Designing a nanobody against a bacterial KANL3/Tex30 alpha/beta hydrolase-like protein

The target is a bacterial protein containing a KANL3/Tex30 alpha/beta hydrolase-like domain, and the binder is a nanobody. Residues are numbered sequentially along each chain, without an antibody numbering scheme.

Target sequence: MNTFILPGYSSSNKEWLEQCSTSISVDGFIRPVYWDHWKDEKEIFDAKEKANLIARHSKGDKVNIIAKSIGTIVASLVINQIPDQINKVIFCGIPLNDINSLEKKIILDSIAKIDKAKIICLQNNKDPHGDESQVKDFLSDSIEIKIKEADNHSYNYFKDFNDFLNS

Starting nanobody: QVQLVEYGGGSVQAGGYLRLSCVASGSISSISSTGWYRQAPGKERELVASIFRNGITEYADSVKGRFTISRDNAKNTVYLQMNSLKPEDTAVYYCAAARFGLKPKTYWGQGTQVTVSS

Predicted starting complex, target first:
């Protein structure tokens, strides 16, 4: 079992990634994914390329994914490639105000390929990148949405992550 | 492919006001948000305010209630109205436009100096 942790775009997400990786207690390997542009700003972020690398690193094993913000787009591309390897998926902070119909379709297609019991969305109700009403309209009843009372994009809900991954 | 030009920086006494503008040109149809960052000497660049394509806004806690971001889509211009200015607001202010999605990228202006004297 490999558990991949896919953070948001900015280097400020490095702290979240490290806190998440040390707070998660699940069987197998915990694989925090550090984006290359955090170390070398000349590196271009290509979500399809990142997803291809993650799918290869899974080596045919079962996969959990914890994904935040742009990580939800990368996660969706991984799910679309290896749907039969997916064990459990956590989406948080789907960046609906930042993405267009192409990325939205990629996310919805990925959800349609896995059992809805395997995926949960955690959503801050007043997240400026996508609020409760936007996420509920976007996802409808396709997967469980767990609403949090917050007006930020931080998603430090590591206990909820553990509870879902170990359920 | 996106060019950003800032206008409106300058010097002002504490309690005063300034209005910054950022004019965007080039391949702007893919921009999901435009906003303002600032960098004071010896400090990291920080978000001040941003506005998304759908009109939703975000503000740093330090400027809430004092600064207002707005947009004129016909002019491809984003404004930052800065009221009740404090010496702590002294910084270089940068306009930033972000493309998000599969290949995210941030475009930056050259920056404009804002100096607030006590």
């Amino acid at each position: 079992m490999n558990t991949f942790i896919l953070p948001g775009y900015s280097s400020s997400n490095k702290e979240w990634l490290e806190q998440c990786s040390t707070s998660i207690s699940v069987d197998g390997f915990i694989r925090p994914v550090y984006w290359d542009h955090w170390k070398d700003e000349k590196e271009i972020f290509d979500a399809k390329e990142k997803a291809n690398l993650i799918a290869r690193h899974s080596k045919g094993d079962k996969v959990n994914i914890i994904a935040k913000s742009i990580g939800t787009i990368v996660a969706s591309l991984v799910i679309n490639q290896i749907p039969d390897q997916i064990n459990k998926v956590i989406f948080c902070g789907i960046p609906l105000n930042d993405i267009n119909s192409l990325e939205k379709k990629i996310i919805l297609d990925s959800i349609a390929k896995i059992d809805k019991a395997k995926i949960i969305c955690l959503q801050n109700n007043k997240d400026p990148h996508g609020d409760e009403s936007q996420v509920k309209d976007f996802l409808s009843d396709s997967i469980e949405i767990k609403i949090k009372e917050a007006d930020n994009h931080s998603y430090n809900y590591f206990k909820d992550f553990n509870d879902f991954l170990n359920s | 492919q996106v060019q950003l030009v800032e206008y409106g920086g300058g010097s002002v006494q504490a309690g005063g006001y300034l209005r910054l503008s950022c004019v965007a040109s080039g391949s702007i149809s893919s921009i999901s948000s435009t906003g303002w960052y600032r960098q004071a000497p010896g400090k990291e660049r920080e978000l001040v305010a941003s506005i998304f394509r759908n009109g939703i806004t975000e503000y740093a806690d330090s400027v809430k209630g004092r600064f207002t971001i707005s947009r004129d889509n016909a002019k491809n211009t984003v404004y930052l109205q800065m009221n009740s200015l404090k010496p702590e607001d002294t910084a270089v202010y940068y306009c930033a436009a972000a493309r998000f999605g599969l290949k995210p990228k941030t475009y930056w202006g050259q920056g404009t100096q804002v100096t607030v004297s006590s």

The site on the target combines helical residues, including Ala47, Ile70, Glu103 and Ile106, with loops bearing Tyr9, Phe45, Asn97, Asp98, Pro128 and His129. The binder's CDR3 lies against the helices and nearby loops, CDR2 reaches Asn97 and Pro128, and CDR1 touches Asp98. All structures here are computed rather than measured, so every binding effect is a prediction. Edits are to the binder, and each variant is compared with its parent, the best design up to that point.

Applied to the starting binder, Phe52Leu is predicted to be detrimental to binding. In CDR2, Phe52 rests against target Asn97, Asp98, Pro128 and His129, whereas leucine only grazes them. Binder Ile56 picks up contact with Pro128, but this apparently cannot replace the broad face of the ring.

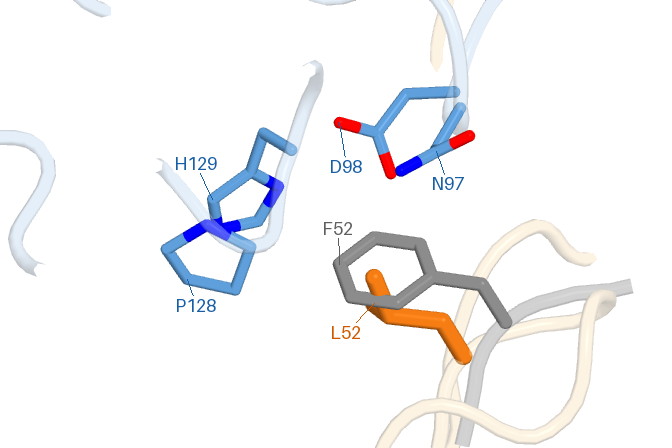
Phe52Leu beside target Asn97, Asp98, Pro128 and His129, with the old side chain gray, the new one orange and target residues blue. These views use one predicted model apiece and draw its polar contacts as dashes; the discussion ignores those that don't recur across predictions.

In simulations, the Gly101Val variant is predicted to bind about as favorably as the parent. Valine gives this CDR3 position real packing against target Ile70, Ile73, Asp98 and Ile99, and a backbone hydrogen bond to Glu103. However, binder Phe100 loses target Ile70 and Pro95, and binder Leu102 stops packing on Ala47. Gains and losses seem to cancel, and glycine stays.

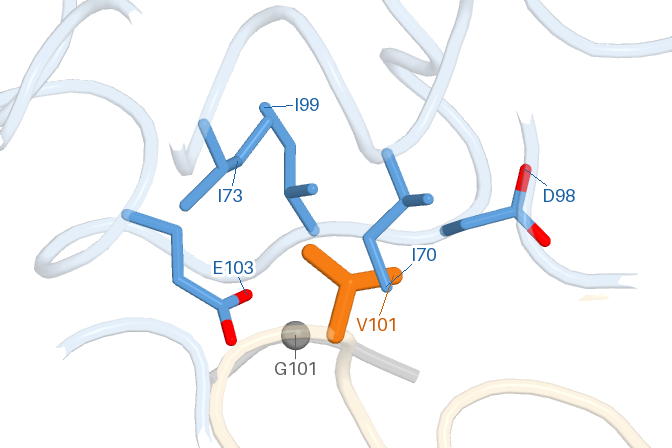
Gly101Val with target Ile70, Ile73, Asp98, Ile99 and Glu103.

The predicted outcome of Ser32Arg + Leu102Lys + Pro104Asp is a large loss, with no reliable placement on the target. In the parent, Ser32 touches target Asp98, Leu102 lies against Ala47, Glu103 and Ile106, and Pro104 sits on Tyr9, Phe45 and Ile70. Putting charges into two largely nonpolar CDR3 contacts is a plausible cause, though the edits cannot be separated.

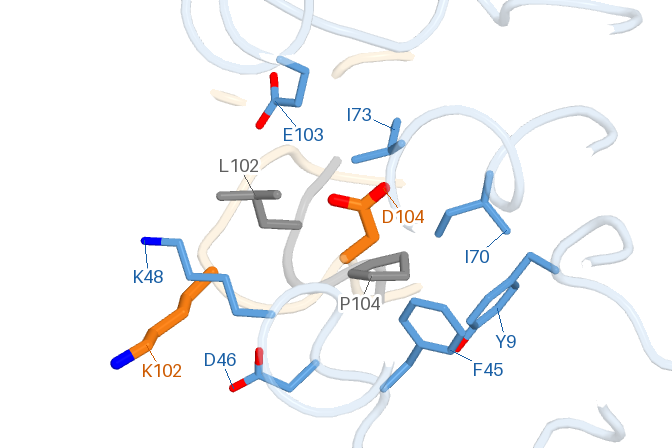
Leu102Lys and Pro104Asp laid onto the parent's pose, near target Tyr9, Phe45, Asp46, Ile70 and Glu103.

Phe52Tyr is expected to weaken binding. Tyrosine keeps the ring, yet of its former target partners it packs only on His129. The added hydroxyl may not fit where phenylalanine sits. Together with the leucine result, this suggests that the spot selects for shape, beyond hydrophobic or aromatic character.

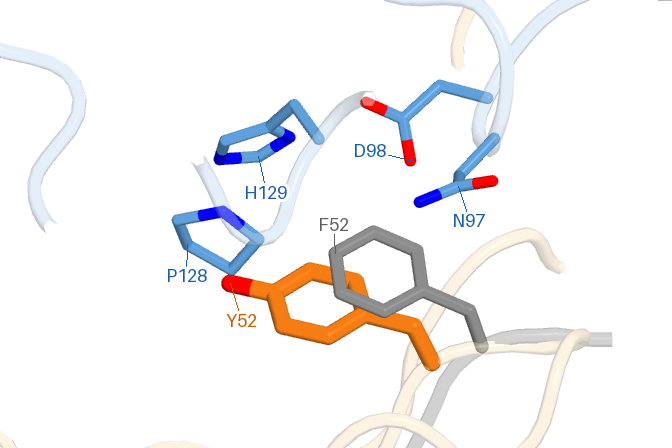
Phe52Tyr with target Asn97, Asp98, Pro128 and His129.

Modeled with the target, Thr57Val + Glu58Lys + Leu102Trp binds far less favorably than the parent and finds no convincing pose. The two CDR2 edits alter residues that graze or pack on target Pro128, and one reverses a charge. Tryptophan may also be too bulky for the space leucine occupies between target helices, but no edit is isolated.

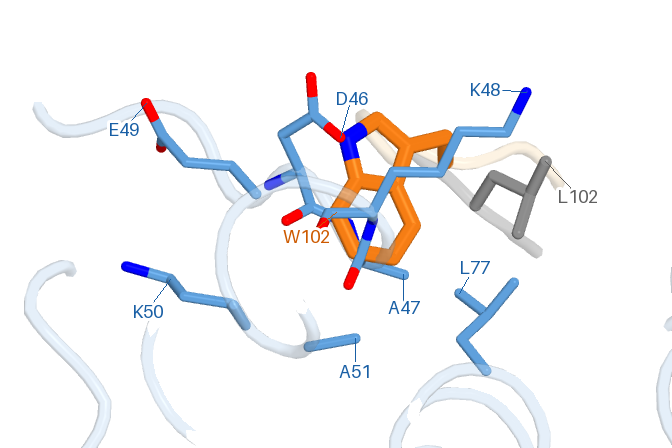
Leu102Trp laid onto the parent's pose, near target Asp46, Ala47, Lys48 and Leu77.

For Arg53Lys + Pro104Ser + Lys105Arg, the computed outcome is an improvement. Ser104 keeps proline's packing on target Tyr9 and Phe45, gives up Ile70, and forms a backbone-to-backbone hydrogen bond with Phe45. Proline has no amide hydrogen to donate, so replacing it plausibly allows this pairing. Arg105 packs on target Ile44, where lysine had no lasting contact, while position 53 stays unengaged. Binder Leu102 also trades packing on Ala47 for target Leu102 and adds a backbone hydrogen bond to Glu103. The credit belongs to the set, and this variant becomes the parent.

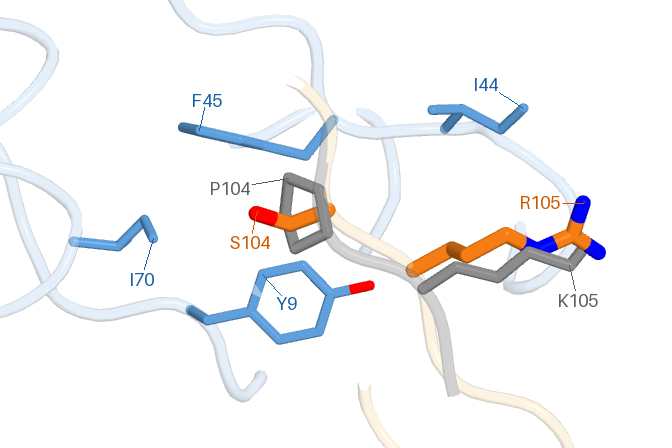
Pro104Ser and Lys105Arg with target Tyr9, Ile44, Phe45 and Ile70.

Applied to this parent, Leu102Asp is predicted to be very detrimental, leaving no dependable pose. Binder Leu102 packs on target Leu102, Glu103 and Ile106, while its backbone bonds to Ala47 and Glu103. Aspartate removes the nonpolar surface and would bring a negative charge near Glu103. This single edit shows how much the modeled complex depends on the position.

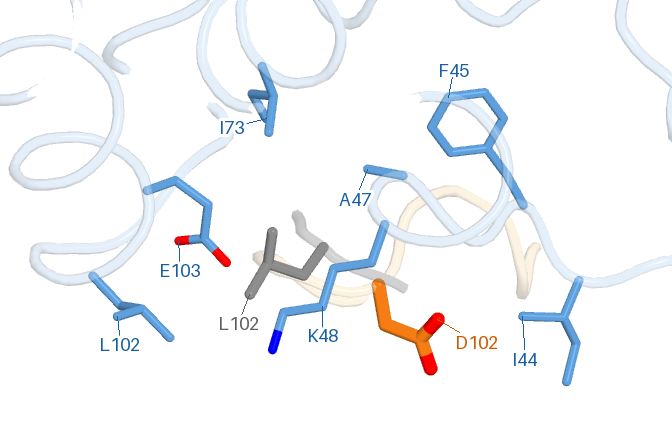
Leu102Asp laid onto the parent's pose, near target Ala47, Ile73, Leu102 and Glu103.

In simulations, Leu102Asn is predicted to bind much less favorably than the parent, again without a settled pose. Asparagine is neutral and near leucine in size, so charge alone cannot account for the aspartate result. More likely, the patch around target Leu102 and Ile106 needs a hydrophobic partner.

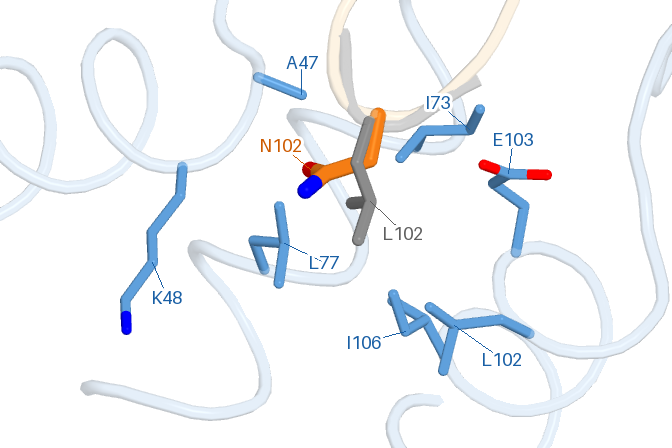
Leu102Asn with target Ala47, Leu102, Glu103 and Ile106.

The predicted result of Ser32Gln + Phe52Leu + Phe100Pro is a loss. Gln32 still touches target Asp98 but lacks the hydrogen bond that serine makes to its backbone in this parent. Leu52 retains only His129, and Pro100 keeps Tyr9 and Ile70 but loses Asp98. New contacts, including a salt bridge from binder Arg99 to target Glu103, do not compensate. Phe52Leu was unfavorable alone, so the other edits need not be at fault.

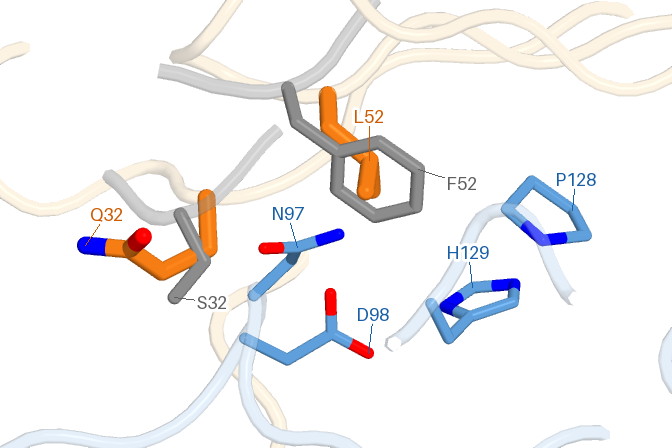
Phe52Leu and Ser32Gln with target Asn97, Asp98, Pro128 and His129.

Ser32Gly + Phe52Glu + Leu102Phe is expected to harm binding severely, and the binder cannot be placed with confidence. Glycine removes the side chain that meets target Asp98, and glutamate replaces a ring with a like charge near that same residue. Phenylalanine keeps position 102 hydrophobic but changes its shape. Any of these could contribute.

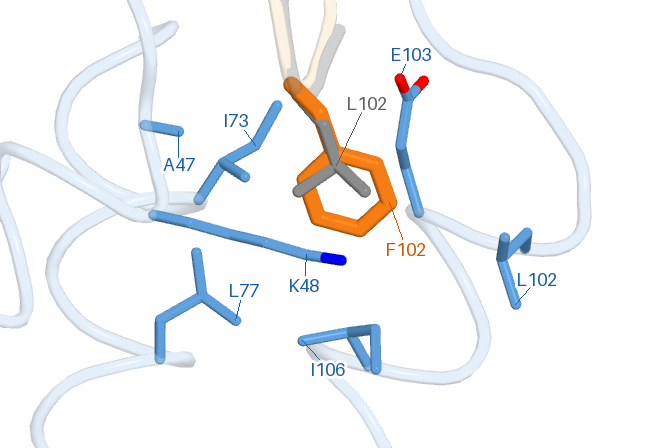
Leu102Phe with target Ala47, Leu102, Glu103 and Ile106.

In the modeled complex, Ser32Thr binds about as well as the parent. Threonine maintains contact with target Asp98 but drops the hydrogen bond to its backbone, which suggests that the bond contributes little. Serine is retained.

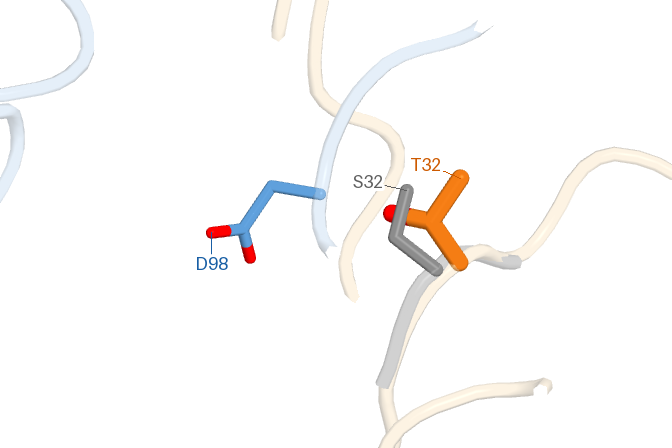
Ser32Thr beside target Asp98.

The computed outcome of Lys53Arg + Ile56Ser + Ser104Ala is essentially no change. Ala104 preserves both the packing on target Tyr9 and Phe45 and the backbone bond to Phe45, so the serine hydroxyl appears dispensable. Position 53 remains out of steady contact, and Ser56 only brushes Asn97 and Pro128, where isoleucine packed on the latter. These edits are not carried forward.

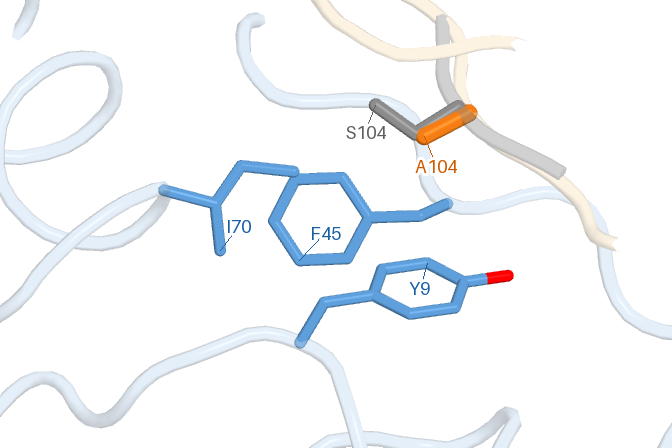
Ser104Ala with target Tyr9, Phe45 and Ile70.

Applied together, Ser32Asp + Glu58Thr + Ser104Trp are predicted to be strongly detrimental, with no credible pose. Asp32 would face the like charge of target Asp98, and Thr58 replaces a glutamate that hydrogen-bonds to His129 in this parent. Tryptophan may crowd Tyr9 and Phe45, where proline, serine and alanine all fit. The cause remains unresolved.

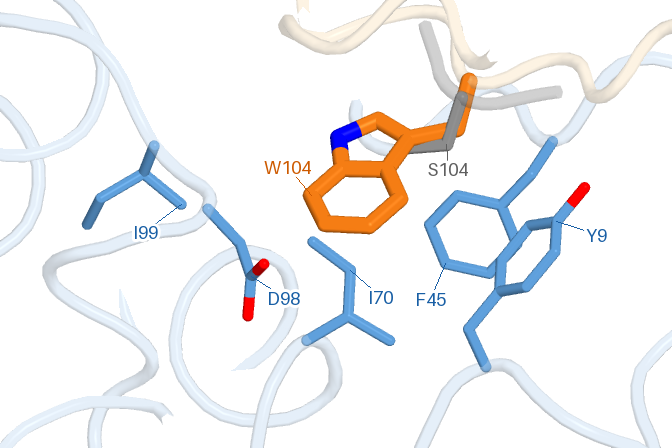
Ser104Trp with target Tyr9, Phe45 and Ile70.

In simulations, Ser32Phe + Leu102Gln + Thr106Ser is expected to bind far less favorably than the parent and has no well-defined position. Phe32 puts a large ring where serine meets target Asp98, while Thr106 had only glancing contact with Tyr9. Glutamine at 102 is the leading suspect, since polar replacements there were enough on their own to lose the pose.

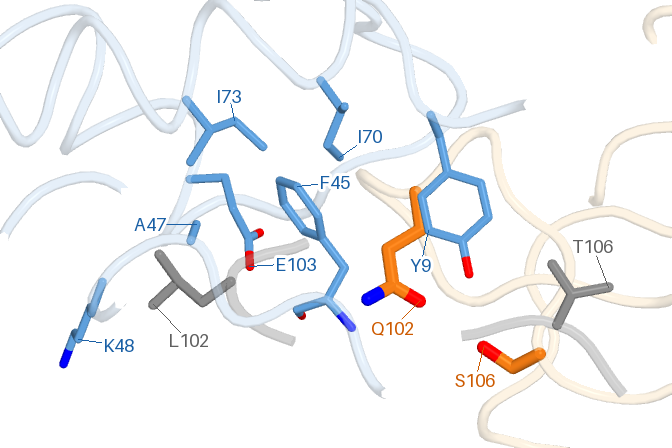
Leu102Gln and Thr106Ser laid onto the parent's pose, near target Tyr9, Phe45, Ala47 and Glu103.

The predicted outcome of Ser32Arg + Asn54Asp + Arg105Asn is a large loss, and the binder adopts a different pose. Arg32 bonds to the backbone of target Asp98 and forms a salt bridge with Glu103. Asp54 exchanges asparagine's hydrogen bond to Asn97 for one to Asn100, but lies near the like charge of Glu103, and Asn105 loses Ile44. A new salt bridge can evidently accompany a poorer overall fit.

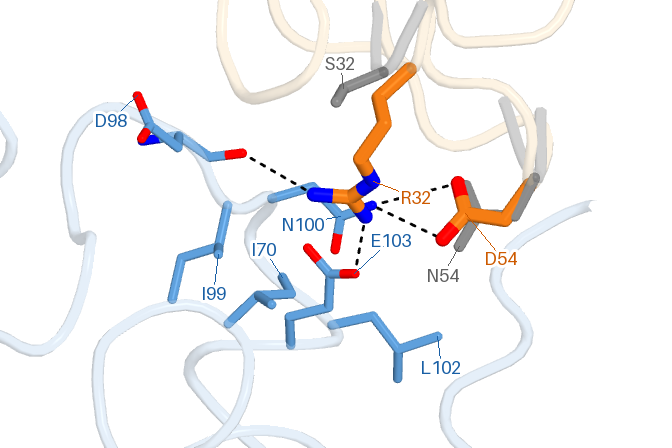
Ser32Arg and Asn54Asp, with the parent laid onto the new pose, near target Asp98, Asn100 and Glu103.

Ala98Ile is predicted to be beneficial for binding. Alanine at this CDR3 position has no steady target contact, and isoleucine only just reaches Tyr9. The larger changes are nearby: binder Phe100 regains packing on target Pro95 and Ile99, and binder Thr106 hydrogen-bonds to Tyr9. The branched side chain may therefore act indirectly, by supporting the loop. This variant becomes the parent.

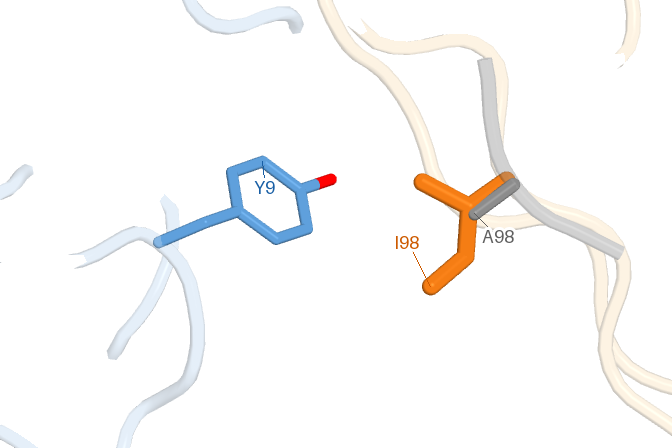
Ala98Ile beside target Tyr9.

In simulations, Ile56Ser + Glu58Lys + Phe100Leu is predicted to bind more favorably than the parent. Ser56 only grazes target Pro128, and Lys58 gives up glutamate's contacts with Pro128 and His129. Leu100 keeps Tyr9 and Asp98 but releases Ile70, Pro95 and Ile99. Elsewhere, binder Lys53 bonds to the backbone of target Asn97, Asn54 packs on Pro128, and Ile98 settles against Tyr9, while Phe52 leaves Asn97 and Asp98 and Ser32 loses its hydrogen bond. These contacts do not clearly explain the gain, and no edit can take sole credit. All three are kept.

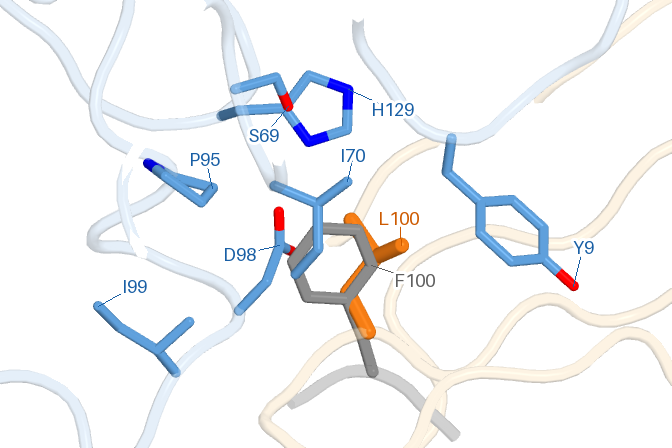
Phe100Leu with target Tyr9, Ile70, Pro95, Asp98 and Ile99.

That variant is the best design overall, with a confidently modeled interface and far better predicted binding than the start. It carries Arg53Lys + Ile56Ser + Glu58Lys + Ala98Ile + Phe100Leu + Pro104Ser + Lys105Arg. Its framework also contributes a salt bridge, from binder Arg45 to target Glu41.

Final nanobody: QVQLVEYGGGSVQAGGYLRLSCVASGSISSISSTGWYRQAPGKERELVASIFKNGSTKYADSVKGRFTISRDNAKNTVYLQMNSLKPEDTAVYYCAAIRLGLKSRTYWGQGTQVTVSS

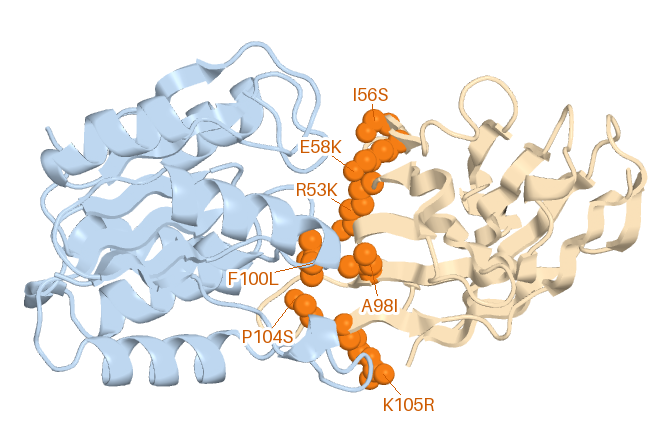
The whole final complex, with the target pale blue, the binder pale orange and side chains that differ from the start as orange spheres.

For this target, the predictions favor an interface built around CDR3. Binder position 102 is best left as leucine, packed against target Glu103 and Ile106 with its backbone paired to Ala47. Position 104 suits a small residue, serine or alanine, whose backbone can bond to target Phe45. Isoleucine at 98 and a hydrophobic residue at 100, leucine in the best design, cover target Tyr9, while Thr106 hydrogen-bonds to it and Arg105 rests on Ile44. Outside CDR3, the models prefer phenylalanine at 52 against target Pro128 and His129, and accept serine or threonine at 32 beside Asp98. Positions 56 and 58 appear more permissive.

The predictions argue most clearly against polar or charged residues at binder position 102, and against leucine or tyrosine at 52. Aromatics at 102, aspartate or tryptophan at 104, and bulky or charged residues at 32 also merit caution, although they appear only in unfavorable combinations and their individual effects are unknown.